Editing a nanobody against a DUF5655 domain

A cysteine sits between two isoleucines on a strand of the target, a DUF5655 domain-containing protein from Nitrososphaeria. That strand, the loop leading into it and the neighbouring helix form the site for our binder, a nanobody. Every structure and binding effect described here comes from computation rather than measurement.

Target sequence: MSKFGFYPEKSGISFESHLEGLEEQTRALLLNLRTFIKSLGDNVIEEPRPHRIAYAKSLNFRIFVDVQPKDDSLIISIRKGRTDPLITCIVKSPSELEVIKVQISEAYSKIK

Starting nanobody: EVQLVESGGGLVQAGGSLRLSCVASGITIDNHLMAWYRQPPGNERDWVATILFEHEVYADSVKGRFTVSRDNAKNTLYLQMNSLEPEDTATYYCWDNLNNIWGQGTLVTVSS

Backbone model:
């Protein structure tokens, strides 16, 4: 069963549309993050939405990370599990992204 | 009232050690990305270290000498600084990523 919002191009939003208007460093961070998230496994689903990009595992369709691009930053929310606190960070630099990637990898591993 | 308050700065001889503290009030920081920055006299603010849970990233200039840590029960972030050099002289600031809040800073002066 696909999750609500799984339908391809439900609002006509592509990943590429989220690159528009970003400062150069923010665009680079988003592209780097996207490559990392998709590398976690073949079962990663990327679902672009009007203001954010959701990532889920195909088996359970549970969202484990949301990425909301802004002009100069990425707002990243990470869901490790039902009982775990939501982790939200505002990323403007590679050093911030580095610690976030660790948390994303852990969330991917925990979500079944 | 949300505040971050640094303490522990002072005058120290080269080769010495200091531990800085950053106490948060009005927010709980246990799941926040937190960082230490420093501003040398007459210069811009430089990144020192970042922590999220137990994952730490350091600037090359401080690796092996500085350790960032936190005590969630005390809502406090720490920076242990060992093998201090005159180039470490700066005002040190803690920073809460999610709320974009800085402390007032604590001055560290390292004499040769």
């Amino acid at each position: 069963m696909s999750k609500f919002g799984f339908y391809p191009e439900k609002s006509g939003i592509s990943f590429e549309s989220h690159l528009e208007g970003l400062e150069e460093q923010t665009r680079a961070l988003l592209l780097n993050l996207r490559t990392f998230i998709k590398s976690l496994g073949d079962n990663v689903i990327e679902e672009p939405r009007p203001h954010r990009i959701a990532y889920a595992k195909s088996l359970n369709f549970r969202i484990f990370v949301d990425v909301q691009p802004k002009d100069d930053s990425l707002i990243i929310s990470i869901r490790k599990g039902r009982t775990d606190p939501l982790i939200t960070c505002i990323v403007k630099s590679p050093s911030e992204l580095e610690v976030i990637k660790v948390q994303i990898s852990e969330a991917y591993s925990k979500i079944k | 009232e949300v505040q971050l308050v640094e303490s522990g700065g002072g005058l120290v001889q080269a080769g010495g050690s200091l531990r800085l503290s950053c106490v948060a009030s009005g927010i709980t920081i246990d799941n926040h990305l937190m960082a230490w920055y420093r501003q040398p006299p007459g210069n811009e603010r430089d990144w020192v270290a970042t922590i999220l849970f137990e994952h730490e990233v350091y600037a090359d200039s401080v690796k092996g000498r500085f350790t960032v840590s936190r005590d969630n029960a005390k809502n406090t972030l720490y920076l242990q600084m060992n093998s201090l050099e005159p180039e470490d002289t700066a005002t040190y600031y803690c920073w809460d990523n999610l709320n974009n809040i800085w402390g007032q800073g604590t001055l560290v002066t390292v004499s040769s």

Numbering is sequential along each chain, with no antibody scheme. The target's loop carries P85 and L86, its strand runs from I87 to I90, and its helix presents S95, E96, V99, I100, V102 and Q103. The nanobody faces them with CDR1 (positions 31 and 33), CDR2 (50 to 57), CDR3 (95 to 98) and framework W47. Edits always belong to the binder, and each step is compared with the working design, the best so far.

We begin in CDR2 with F53I+H55Y+V57K. Binder F53 rests on target I87 and Q103, H55 on V102, and V57 on E98 and V99. Together the edits are a roughly neutral change for predicted binding, and the working design stays. I53 keeps both partners and Y55 adds target V99, but K57 only grazes S95, and binder L33, W47 and T50 each lose a helix contact. Gains and losses may cancel.

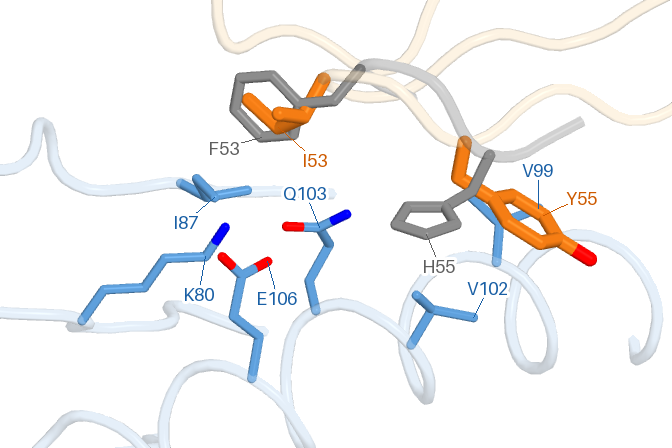
H55Y and F53I near target I87, V99, V102 and Q103, with old side chains gray, new ones orange and target residues blue. Dashes in these pictures mark polar contacts in a single prediction; the text goes by what most predictions agree on, which may be fewer bonds.

The next step is L52A, at a CDR2 leucine lying against V99 and Q103 on the target helix. The variant loses heavily on predicted affinity and has no reliable bound model. Alanine removes most of the side chain, which suggests that leucine fills a hydrophobic space on which the interface depends.

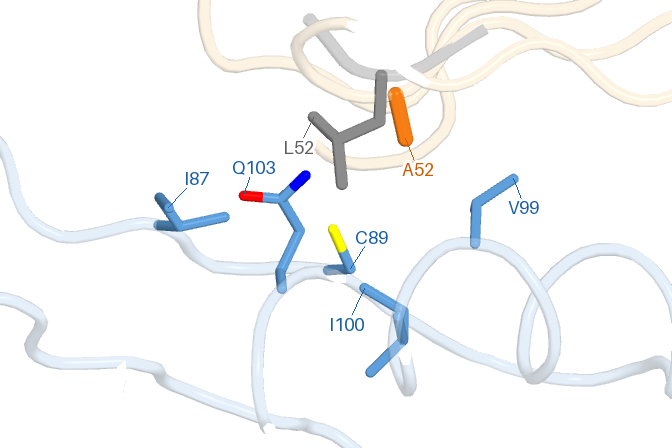
L52A, overlaid on the earlier pose, with target I87, C89, V99, I100 and Q103.

In N31I+F53N+V57N, binder N31 starts with a hydrogen bond to the backbone of target L86, F53 lies on I87 and Q103, and V57 on E98 and V99. The modelled interaction loses strength against the working design. I31 trades the bond for contact with target P85. N53 hydrogen-bonds to Q103 but leaves I87, and N57 only skims the helix. Even with another new bond, from the binder's L52 backbone to Q103, polar contacts seem not to repay the lost nonpolar cover.

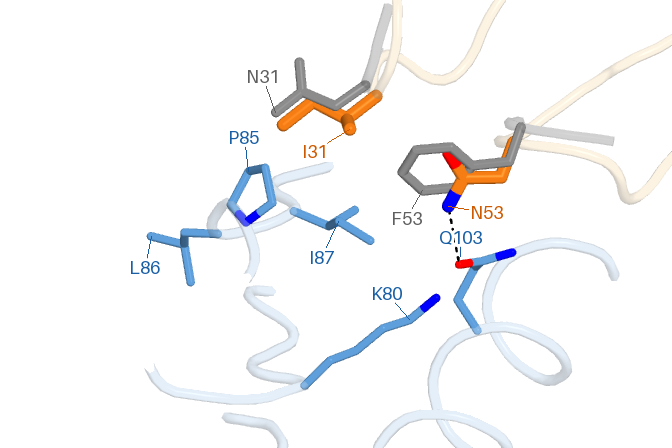
F53N and N31I with target P85, L86, I87 and Q103.

L33W+W95H+N97I reaches into CDR1 and CDR3. Binder L33 nestles among target C89, E96, V99 and I100, W95 leans on E96, and N97 touches I90 and hydrogen-bonds to its backbone. The edits are expected to make the binder far inferior to the working design, and no convincing complex emerges. Tryptophan may crowd the space between strand and helix, and an isoleucine side chain cannot hydrogen-bond, but the effects cannot be separated.

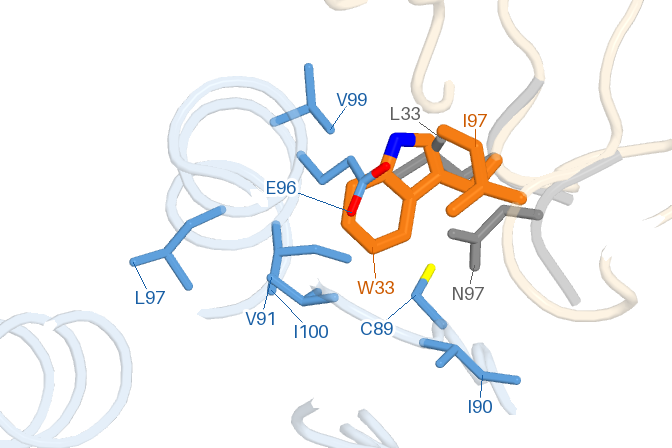
L33W and N97I, overlaid on the earlier pose, with target C89, I90, E96, V99 and I100.

L33K+T50S+V57K changes three binder residues that all touch target V99, with L33 also reaching C89, E96 and I100. Predicted binding worsens sharply, leaving the placement uncertain. Since V57K also appears in the roughly neutral first step, suspicion falls more on the other two, especially a lysine charge among largely nonpolar neighbours.

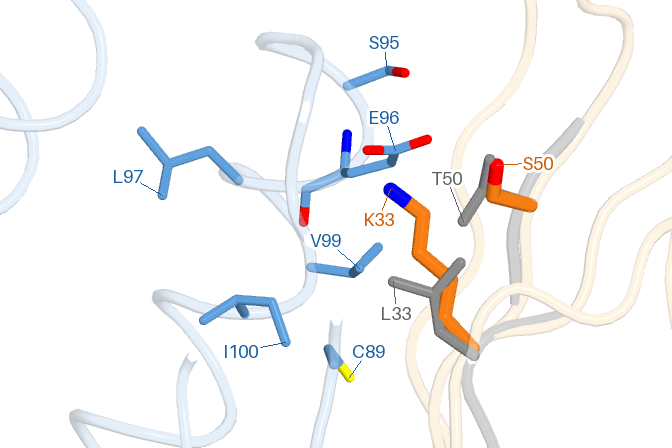
L33K and T50S, overlaid on the earlier pose, with target C89, E96, V99 and I100.

N31V+T50Q+L98P touches every CDR, replacing the residues that bond to target L86, rest on V99 and lie against T88, respectively. The combination is a large setback for computed binding, with no dependable model of the complex. Glutamine may be too long for position 50, though nothing isolates that edit.

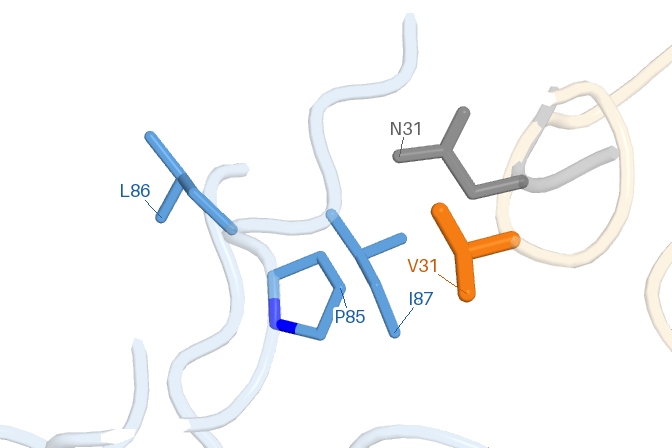
N31V with target P85, L86 and I87.

T50P+L52V+H55F stays within CDR2, where T50 and L52 meet target V99, L52 also meets Q103, and H55 meets V102. This variant loses badly on predicted affinity and cannot be placed with confidence. Valine shortens the side chain at 52, as alanine does, and proline could distort the binder's backbone at 50.

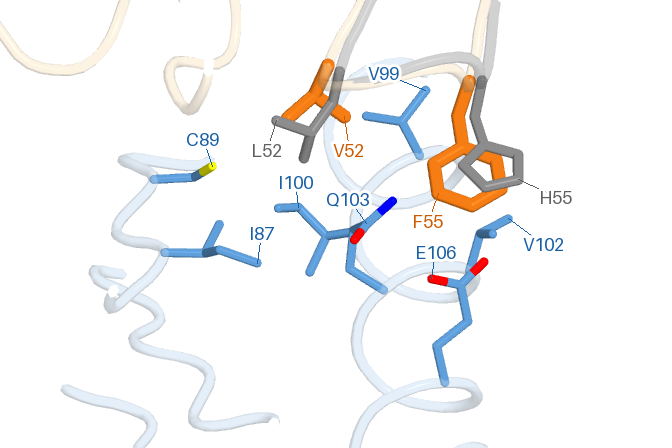
H55F and L52V, overlaid on the earlier pose, with target V99, I100, V102 and Q103.

With N31H+T50A+H55T, the contacts in question are the bond to target L86 and the packing on V99 and V102. The computed interaction is weaker than the working design's. T55 covers both valines and hydrogen-bonds to target Q103, but H31 merely brushes P85 and I87, and A50 hardly reaches V99. The losses at 31 and 50 plausibly outweigh the new contacts at 55.

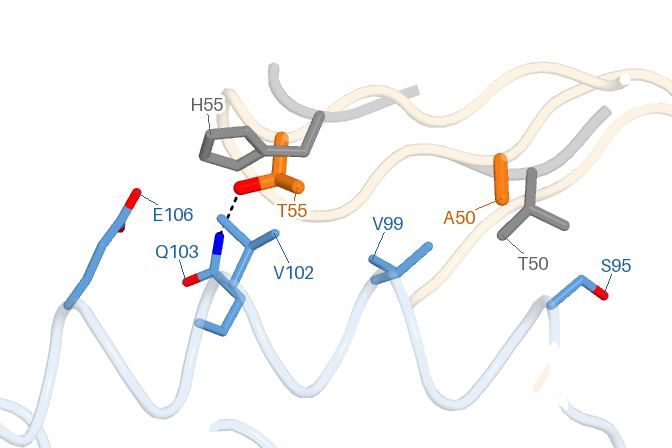
H55T and T50A with target V99, V102 and Q103.

L33A+H55K+L98F alters the leucine between the target's strand and helix, the histidine on V102 and the leucine on T88. These edits presumably leave the binder far inferior to the working design, and the prediction yields no trustworthy pose. Alanine could leave a cavity beside target C89, although the lysine or phenylalanine may contribute too.

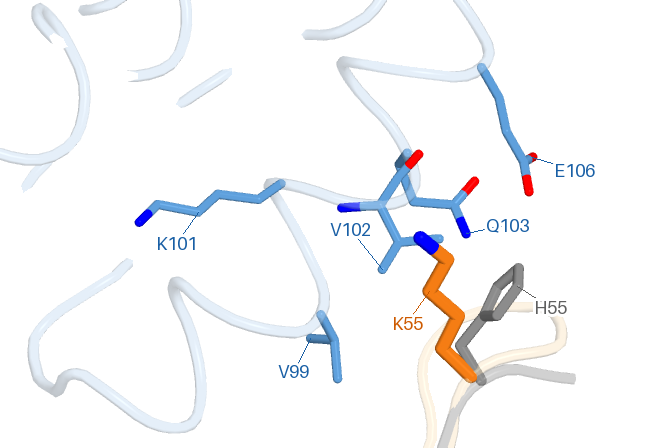
H55K, overlaid on the earlier pose, with target V99, K101, V102 and E106.

N31L changes only the CDR1 asparagine that bonds to the backbone of target L86. Predicted binding improves, and this becomes the working design. L31 gives up the bond and settles against target P85. A hydrogen bond at the edge of a site competes with water, so covering a nonpolar proline ring may be worth more here. Isoleucine also reaches P85 in an earlier step, but its companion edits obscure its effect.

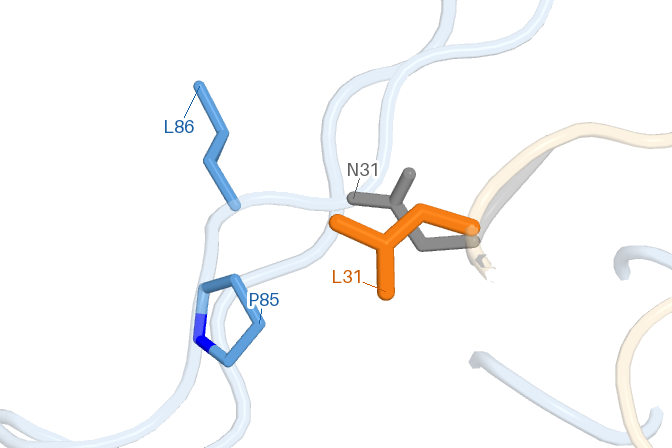
N31L with target P85 and L86.

Next comes L52N+F53L+L98V. Binder L52 and F53 flank target Q103, lying on V99 and I87 respectively, while L98 touches T88. The set is a major setback for predicted binding and gives no credible bound arrangement. Asparagine is close to leucine in size but polar, so position 52 may need hydrophobicity as well as bulk, though the other edits could share the blame.

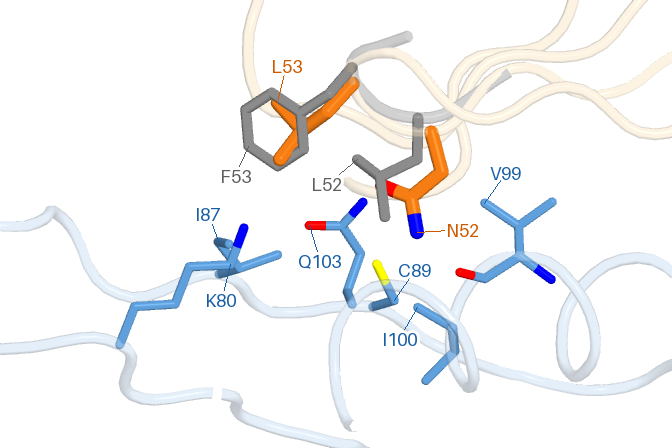
L52N and F53L, overlaid on the earlier pose, with target I87, C89, V99 and Q103.

F53Y adds a hydroxyl to the ring lying on target I87 and Q103. The variant loses to the working design on predicted affinity. Y53 keeps I87 but exchanges Q103 for target K80, while binder L33 loses E96 and V57 loses E98. In this background, the ring seems to shift toward the target's loop and loosen the hold on the helix.

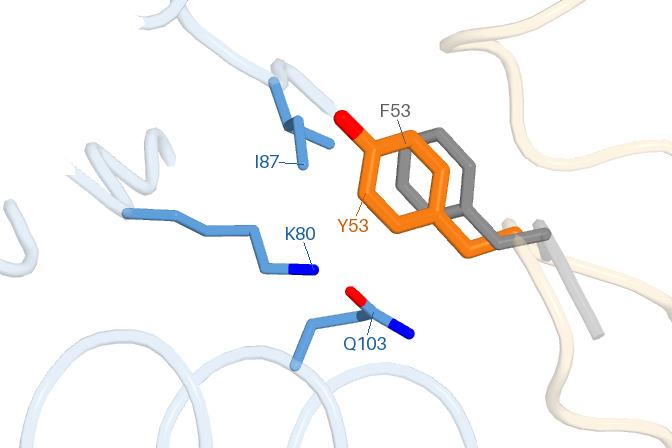
F53Y with target K80, I87 and Q103.

L31N+L33M+H55T follows. In the working design, L31 sits on target P85, L33 touches C89, E96 and I100, and H55 rests on V102 and hydrogen-bonds to E106. The modelled interaction gains strength, and all three edits are carried forward. N31 recovers the L86 bond, M33 meets C89, E96 and V99, and T55 spans V99 and V102. Flexible methionine and compact threonine may fit the helix better, but no single edit can take the credit.

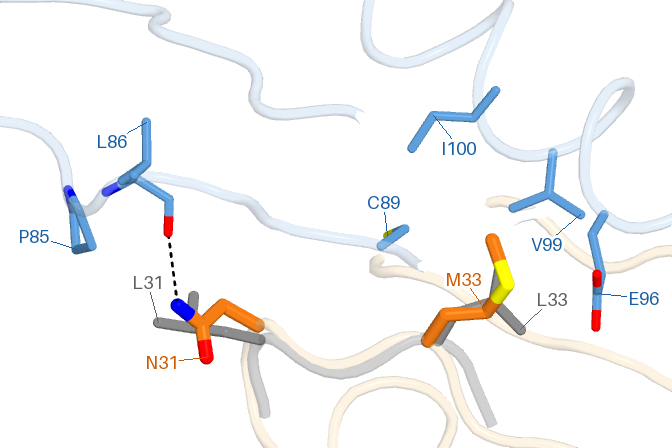
L33M and L31N with target P85, L86, C89, E96 and V99.

In F53Y+E56T+L98P, binder F53 again starts on target I87 and Q103, E56 has no lasting contact, and L98 lies on T88. The edits are predicted to make the binder superior, so this is the new working design. Y53 now keeps both I87 and Q103, T56 remains out of steady contact, and P98 only grazes T88 and I90. These contacts do not explain the gain, though proline might stiffen CDR3. F53Y and L98P have each appeared in a poorer variant, so their value may depend on their surroundings.

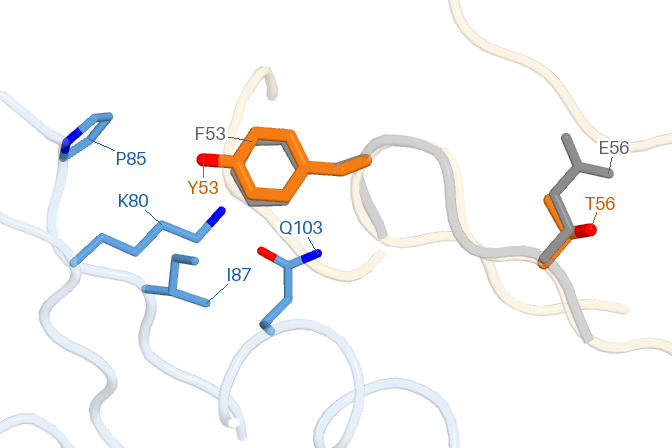
F53Y and E56T with target K80, P85, I87 and Q103.

L52Y+Y53F+T55W returns to CDR2. Binder L52 now touches target I87, V99, I100 and Q103, Y53 touches I87 and Q103, and T55 touches V99. Computed binding worsens greatly, and the model settles on no clear pose. Phenylalanine has already served at 53, so crowding by the large rings at 52 and 55 is the likelier cause.

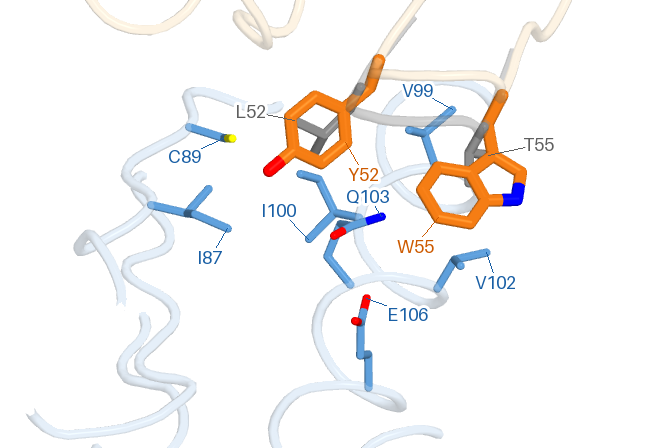
L52Y and T55W with target I87, V99, I100, V102 and Q103.

Y53N+V57A+P98L replaces the ring on target I87 and Q103, the valine on V99 and the proline near T88 and I90. It is a setback for predicted binding. L98 regains T88, but N53 again bonds to Q103 while leaving I87, and A57 scarcely reaches V99. Binder N31 moves onto I87 and loses its L86 bond. Thinner packing from CDR2 probably contributes, despite added contacts from M33 and L52.

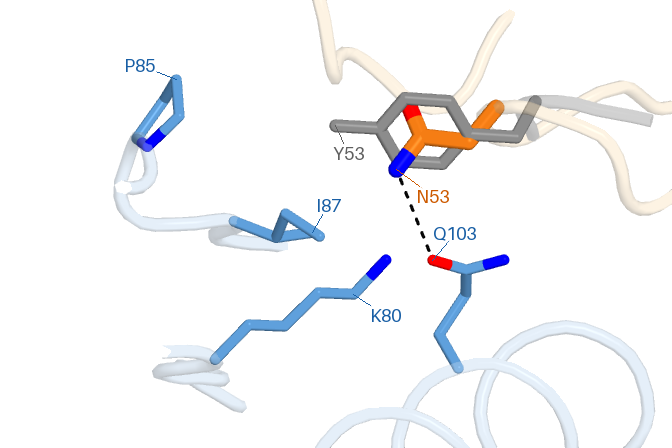
Y53N with target K80, P85, I87 and Q103.

Y53V+T55G+V57A shrinks the same ring on target I87 and Q103, along with two residues resting on V99. The variant loses by a wide margin on predicted affinity. V53 keeps only I87, G55 and A57 barely reach the helix, and N31 loses its bond to target L86. Binder M33, T50 and L52 pick up contacts, apparently too little to replace the missing bulk.

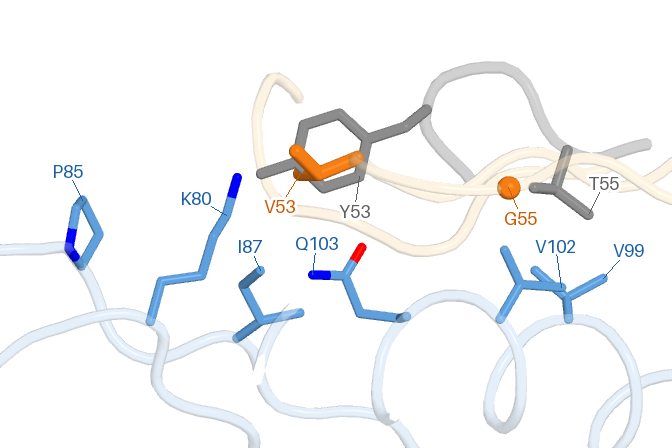
Y53V and T55G with target I87, V99, V102 and Q103.

T55D swaps the threonine on target V99 for an aspartate. The computed interaction loses much of its strength against the working design. D55 lies against target V102 instead, and binder M33 adds I100. A carboxylate is costly to strip of water beside a valine, and the nearby target E106 may repel it.

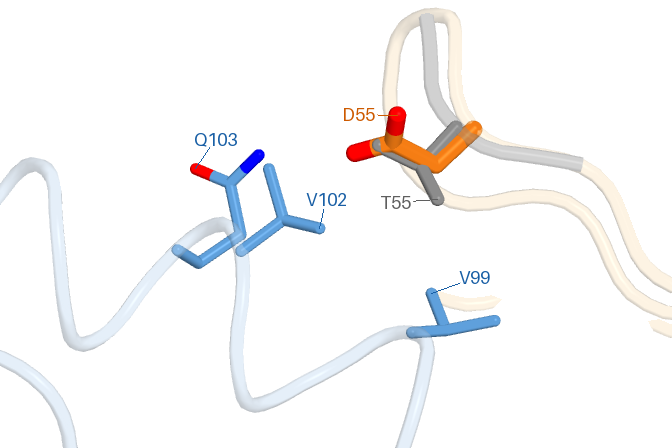
T55D with target V99, V102 and Q103.

The best design overall is the start plus L33M+F53Y+H55T+E56T+L98P, with asparagine back at 31. Its predicted binding is far better than the start's, and its interface is modelled with confidence.

Final nanobody: EVQLVESGGGLVQAGGSLRLSCVASGITIDNHMMAWYRQPPGNERDWVATILYETTVYADSVKGRFTVSRDNAKNTLYLQMNSLEPEDTATYYCWDNPNNIWGQGTLVTVSS

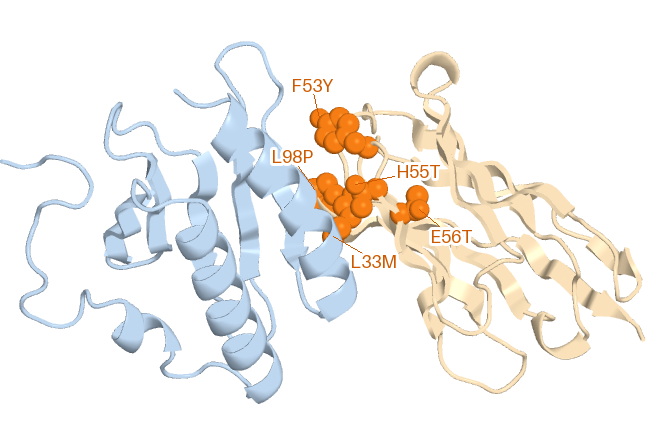
The whole final complex, with the target pale blue, the binder pale orange and side chains that differ from the start as orange spheres.

For this target, the predictions favor hydrophobic cover between strand and helix. Binder L52 is central, touching target I87, V99, I100 and Q103, and every variant that replaces it fares far worse. Position 33 suits methionine or leucine against target C89 and E96, while combinations carrying alanine, lysine or tryptophan there do poorly. Position 53 suits a large, mostly nonpolar side chain that reaches both I87 and Q103. Binder T55 and V57 cover target V99, and W47 rests on S95.

At the edges, the predictions favor either an asparagine at 31 bonding to the target's L86 backbone or a leucine covering P85. Binder N97 makes a similar bond to I90, though it is never tested alone. The clearest things to avoid are a shrunken side chain at 52 and a negative charge at 55, followed by combinations that strip bulk from CDR2 or trade its nonpolar packing for a hydrogen bond to target Q103.